Scientist: A lone tyrosine sits among the leucines and charged side chains of this largely helical site on FlgN, a flagellar protein from a Marinimicrobia bacterium.

The target sequence is MSANNEYEKLLRILEEEIKGYETLVMILSKKQEAIIKGDVESLRQLVVDEQTLAKRIENIVKERNSLGLLLSNRRNRKAGVRLSELIEIAPENYKNLLQRVRYKLMSNLEQISRLNRENEYLLSFSIDFVRNMTQLIVGADVENVKIYNAKGHTFSPGENNKMLDYQI

The starting minibinder, 88 residues long, is DDDDDDDDKKIAKKIIKALIKEIRKLGKEYDDEEVKKAVKAVEKPLKKLLKNGVNDPKLVEKLVELFRFYIRSKIAEVATKELEKYLK

Computed backbone of the complex, before any changes:
Amino acid sequence: MSANNEYEKLLRILEEEIKGYETLVMILSKKQEAIIKGDVESLRQLVVDEQTLAKRIENIVKERNSLGLLLSNRRNRKAGVRLSELIEIAPENYKNLLQRVRYKLMSNLEQISRLNRENEYLLSFSIDFVRNMTQLIVGADVENVKIYNAKGHTFSPGENNKMLDYQI
Amino acid sequence: DDDDDDDDKKIAKKIIKALIKEIRKLGKEYDDEEVKKAVKAVEKPLKKLLKNGVNDPKLVEKLVELFRFYIRSKIAEVATKELEKYLK
């Protein structure tokens, strides 16, 4: 099997990885909108979509890493192989193609990192709210708070707004 | 009347137990300190809810989803670290 076939396979795998990250950027953007609006039902579906995507990306990355070890002669390496190393040893006709893929992946990384930071910041206010509600629920046996009104399944007014209106 | 409250408490317990099982599995799957810390931070209040009992399944579902979102944000951070290493 020729080295050209292996590099064609690497490019196909990396293009699948790029598509996966582009879908993840879309999911993270929708998560941000749902967090801001307090749309828990949308967040639930987005978590399912993200889990499915994460499994697909994980399988792609495993295949990519295995091929990278093969291409770089794995006897010389115990750690994973970087894309820059694969580009350096690649046949000349693949160097530019792999470099374009590297730039696309770098762009995906920047977008995902930014969205993750923003969403984590927004979610940290919600987690503090949830911790406060947990403490209230644990102590609420004395007062019969609305939280225990199972027949109406109602929350105190403004609870979802509090989760999303907080900024520090 | 009181029977409805008992049914809601059983449903709420099932929802909490399901998430606790899920996040423990995630904590084993990801060998990353930030994910492990996030799992512990979420598991602790969930165990308190389970121990003391809650009879509002809709509230519990909302809390569980927020905890799931927090854990998934930490996992996405791990994916970012791995991609960054690969691109160097």

How should we read the outcomes?

Colleague: Structures and binding effects alike are computed, with no experimental test. Each candidate is compared with the reference, the best design so far.

Scientist: True or false: N55Y would boost the binder's predicted affinity.

Colleague: False; predicted affinity stays level. Neither asparagine nor tyrosine at this loop position keeps a steady hold on the target. The modelled pose differs, but the starting design remains the reference.

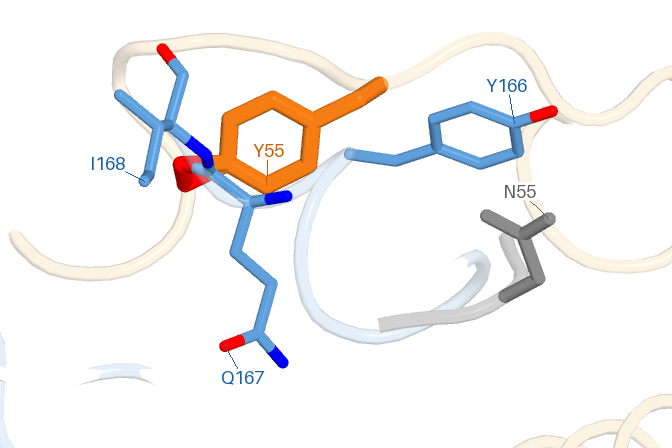
N55Y with target Y166, Q167 and I168, the old binder overlaid on the new pose; old side chains are gray, new ones orange and target residues blue. Throughout, dashed lines are the polar contacts of just the one model drawn; the text goes by what most predictions agree on, which may be fewer bonds.

Scientist: What's the predicted effect of L66Y on binding?

Colleague: Positive. The leucine, in binder helix 3, rests against target S126 and V130. With a shift in pose, the tyrosine keeps S126 and reaches target V40, L43 and L123. Its larger ring probably covers this hydrophobic patch better. L66Y joins the reference.

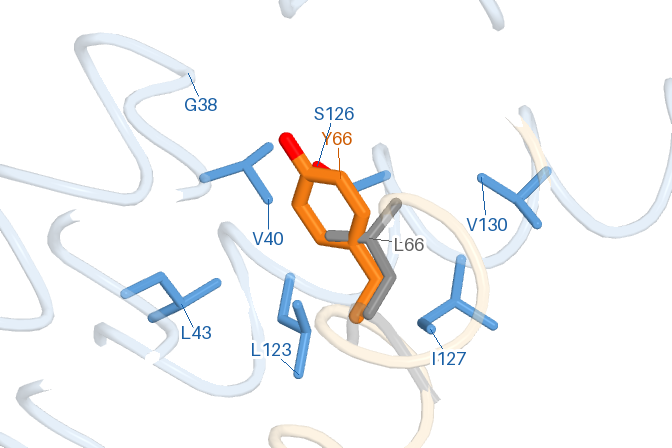
L66Y with target V40, L43, L123, S126 and V130.

Scientist: Briefly: E22K/L63T and binding?

Colleague: The pair is predicted to impair it. In helix 1, E22 only grazes target Q51, while the lysine lies against target I168. In helix 3, threonine still meets target V130 but offers less nonpolar surface than leucine. The pose also shifts, and neither mutation can be blamed separately. Both are dropped.

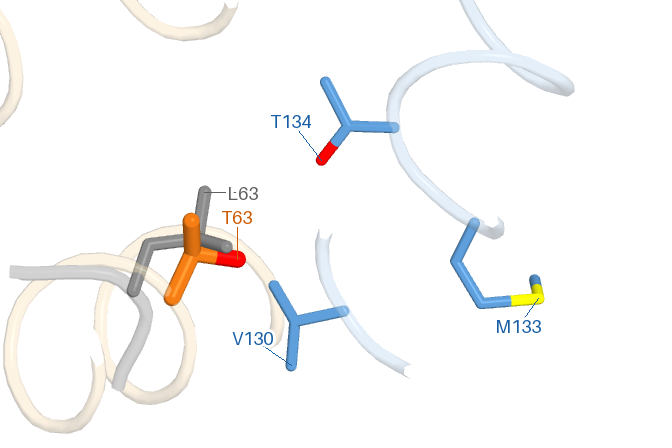
L63T with target V130, M133 and T134.

Scientist: Does Y66A give better predicted affinity than the reference has?

Colleague: No, poorer affinity. Alanine gives up the ring's contacts with target V40, L43, L123 and S126, and merely brushes V130. Since tyrosine beats both leucine and alanine, this position seems to reward reach. Y66 stays.

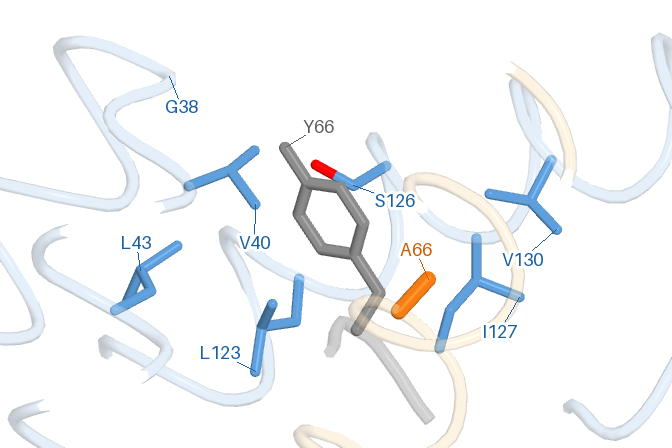
Y66A with target V40, L43, L123, S126 and V130.

Scientist: Is the Y86E candidate expected to outperform the reference at binding?

Colleague: Yes, it outperforms in the prediction. Near the end of helix 3, the tyrosine lies against target R64, V81, R82 and L83. Glutamate trades that packing for a salt bridge with R64, keeping the backbone hydrogen bond to target L83. Charge pairing plausibly helps, though the pose also shifts, bringing binder helix 2 against target I127 and V130. Y86E is carried forward.

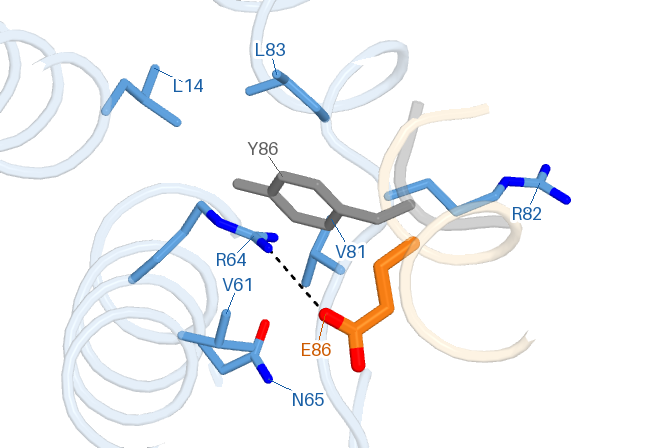
Y86E with target R64, V81, R82 and L83.

Scientist: True or false: L83Y in the binder would raise predicted affinity.

Colleague: False; predicted affinity goes down. This helix 3 leucine nestles against the site's tyrosine, target Y21, along with V61 and L109. The new ring keeps those and adds target I57, while binder E86 gains a hydrogen bond to target N65. The contacts don't explain the decline. The reference keeps leucine.

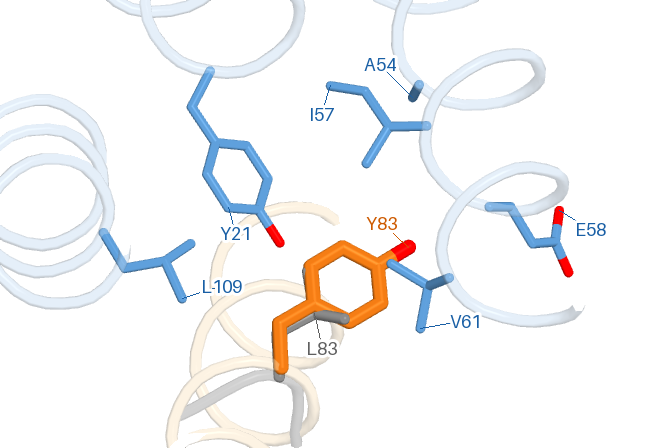
Binder L83Y with target Y21, I57, V61 and L109.

Scientist: What's the predicted effect of K9Y on binding?

Colleague: Neutral. This helix 1 position has no lasting target contact as lysine or tyrosine, so the ring apparently has nothing to work with. The reference stands.

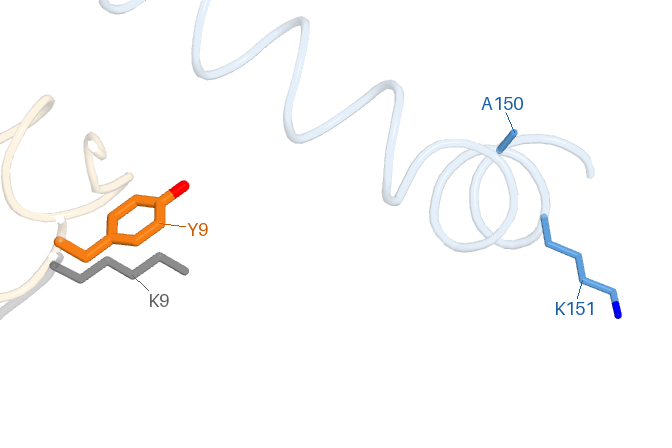
K9Y with target A150 and K151.

Scientist: Briefly: A76K and binding?

Colleague: It's predicted to impair it severely. The alanine, in helix 3, lightly touches target E50 and N116; with lysine, no reliable pose emerges. A nearby glutamate might seem to invite a positive charge, but there is probably too little room for so long a side chain. Alanine stays.

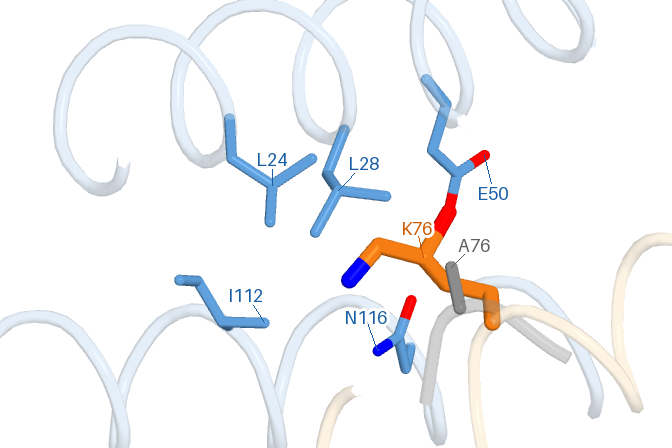
A76K with target E50, I112 and N116.

Scientist: Does E77P improve on the reference's predicted affinity?

Colleague: No, far poorer affinity. The glutamate hydrogen-bonds to target S113 and N116 and forms a salt bridge with R117. The proline candidate has no dependable pose. Proline lacks the backbone NH that a helix needs, so it likely distorts helix 3 besides removing those interactions. It is discarded.

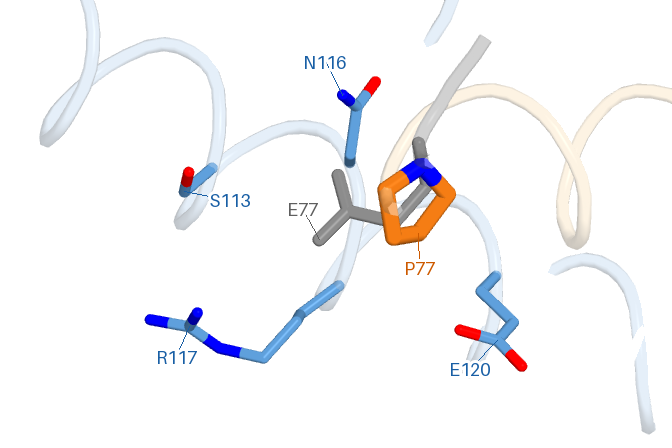
E77P with target S113, N116, R117 and E120.

Scientist: Should the S73T candidate outperform the reference at binding?

Colleague: Yes, it's predicted to. The serine, in helix 3, sits against target E120. Threonine keeps that contact, adds target N116 and N119, and hydrogen-bonds to target K31. Its extra methyl probably tightens the fit while the hydroxyl suits the polar surroundings. S73T enters the reference.

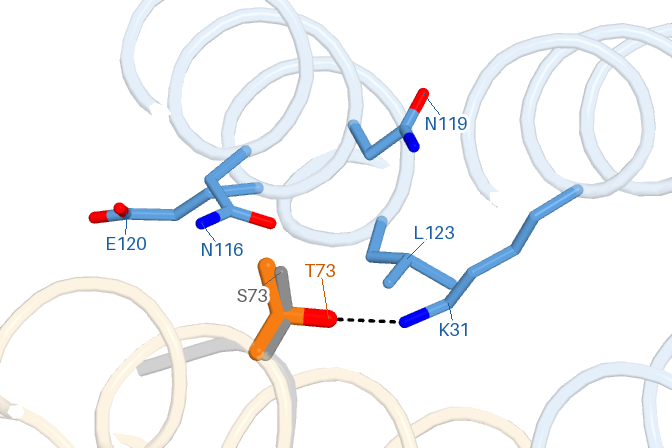
S73T with target K31, N116, N119 and E120.

Scientist: True or false: F69A/L83Y would boost predicted affinity.

Colleague: True, predicted affinity goes up. In helix 3, F69 contacts target L43, R44, V47 and L123. Alanine keeps only L43 and L123, but binder E65 now meets R44 and binder R72 meets V47. Binder Y83 again adds target I57 to Y21, V61 and L109.

Scientist: But L83Y loses on its own. Does F69A get the credit?

Colleague: We can't tell. F69A is never tried alone, and the reference now also carries T73. Removing one ring may let the helix settle to accommodate the other, but that's an inference. Both mutations are carried forward.

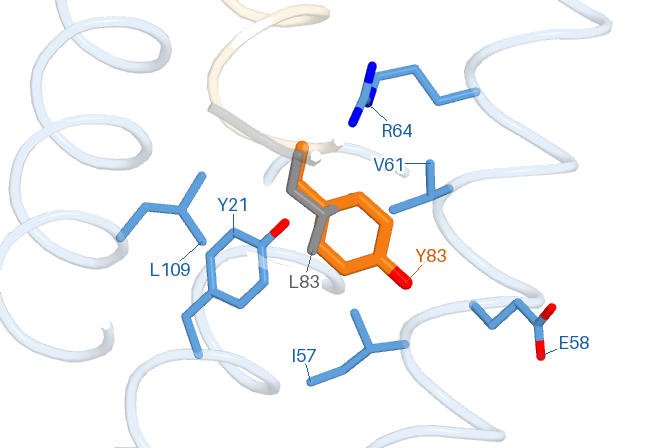
Binder L83Y in the F69A/L83Y candidate, with target Y21, I57, V61 and L109.

Scientist: What's the predicted effect of K62I on binding?

Colleague: Neutral. Both side chains lean on target V40 from helix 3. Lysine's hydrocarbon stem presumably serves about as well as isoleucine, and K62 is retained.

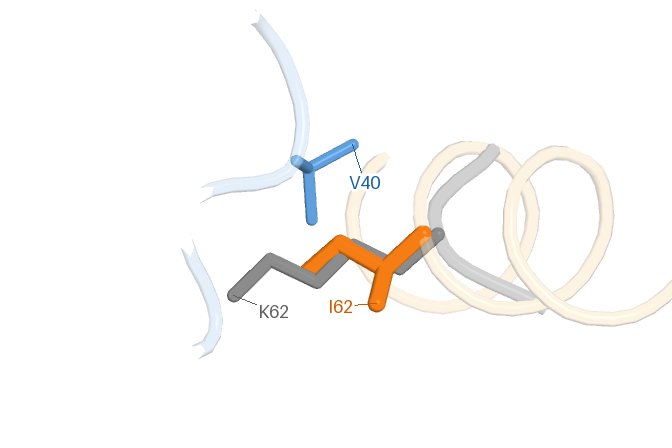
K62I with target V40.

Scientist: Briefly: N52V and binding?

Colleague: No predicted effect. In helix 2, asparagine skims target T134, whereas valine rests on target I137. Elsewhere, binder E77 loses its hydrogen bonds to target S113 and N116 and sits near the like charge of E120. These changes may offset each other or simply matter little. The reference is unchanged.

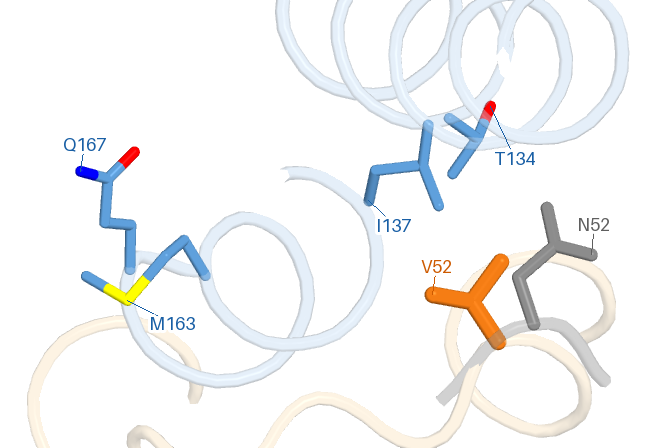
N52V with target T134 and I137.

Scientist: Does A76S give better predicted affinity than the reference has?

Colleague: No, about equal affinity. Serine turns alanine's faint contact with target N116 into a hydrogen bond, while binder E77 loses its bonds to N116 and S113. That looks like an exchange of partners. Serine's small size probably explains why it is tolerated where lysine isn't. We keep alanine.

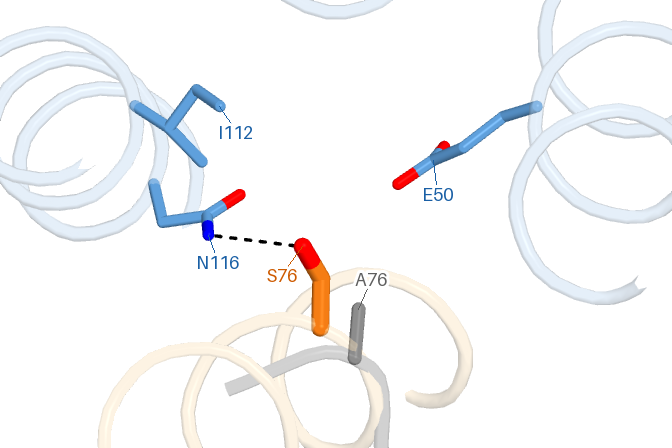
A76S with target E50, I112 and N116.

Scientist: Is the K88N candidate predicted to outperform the reference at binding?

Colleague: No, they perform alike in the prediction. The binder's terminal residue hydrogen-bonds to target S84 through its backbone either way, so the side chain seems unimportant. Binder E77 again loses its hydrogen bonds without evident cost. K88 stays.

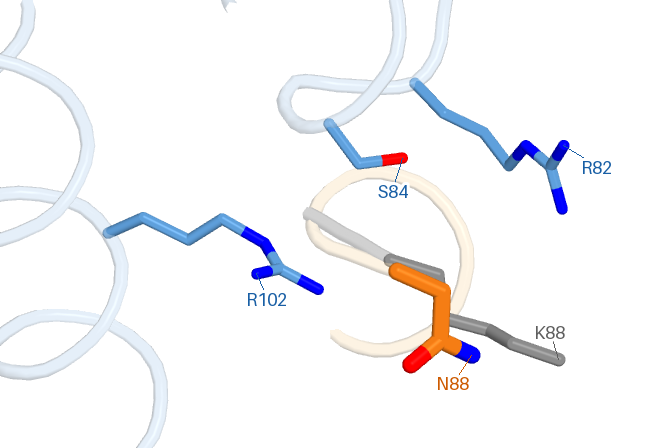
K88N with target R82, S84 and R102.

Scientist: Which design comes out best overall?

Colleague: The one carrying L66Y/F69A/S73T/L83Y/Y86E. It is predicted to bind far better than the start, with a confidently modelled interface.

Its sequence is DDDDDDDDKKIAKKIIKALIKEIRKLGKEYDDEEVKKAVKAVEKPLKKLLKNGVNDPKLVEKLVEYFRAYIRTKIAEVATKEYEKELK

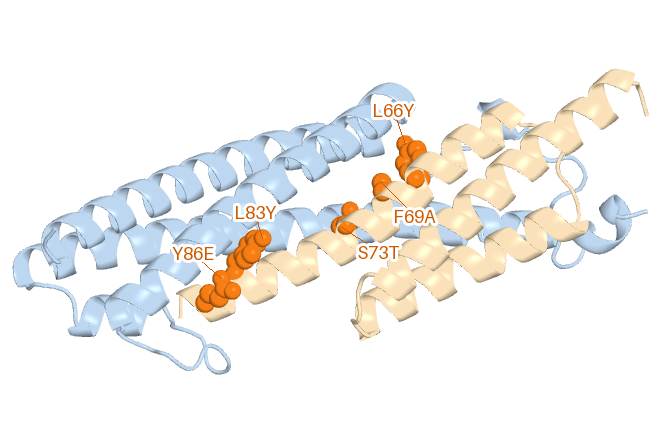
The whole final complex, with the target pale blue, the binder pale orange and the side chains that differ from the start as orange spheres.

Scientist: So what does this target want from a binder?

Colleague: The predictions favor a long, unbroken helix with hydrophobic contacts at both ends and polar ones between. At one end, they favor tyrosine at binder 66, against target V40, L43 and L123 and hydrogen-bonded to the backbone of I35. Binder L63, F67 and Y70 extend that packing over target I127 and V130.

In the middle, they favor threonine at binder 73, bonded to target K31, and a small residue at 76. Binder K74 pairs with target E120, though that pairing is never tested alone.

At the other end, they favor glutamate at binder 86 facing target R64, with binder 83 and L87 covering the hydrophobic surface around target Y21 and L109. Tyrosine at binder 83 is favored only in the design that also has A69 and T73.

They argue against alanine at binder 66, the E22K/L63T pair, and especially lysine at 76 or proline at 77. The mutations tried at binder 9, 52, 55, 62 and 88 offer no predicted gain.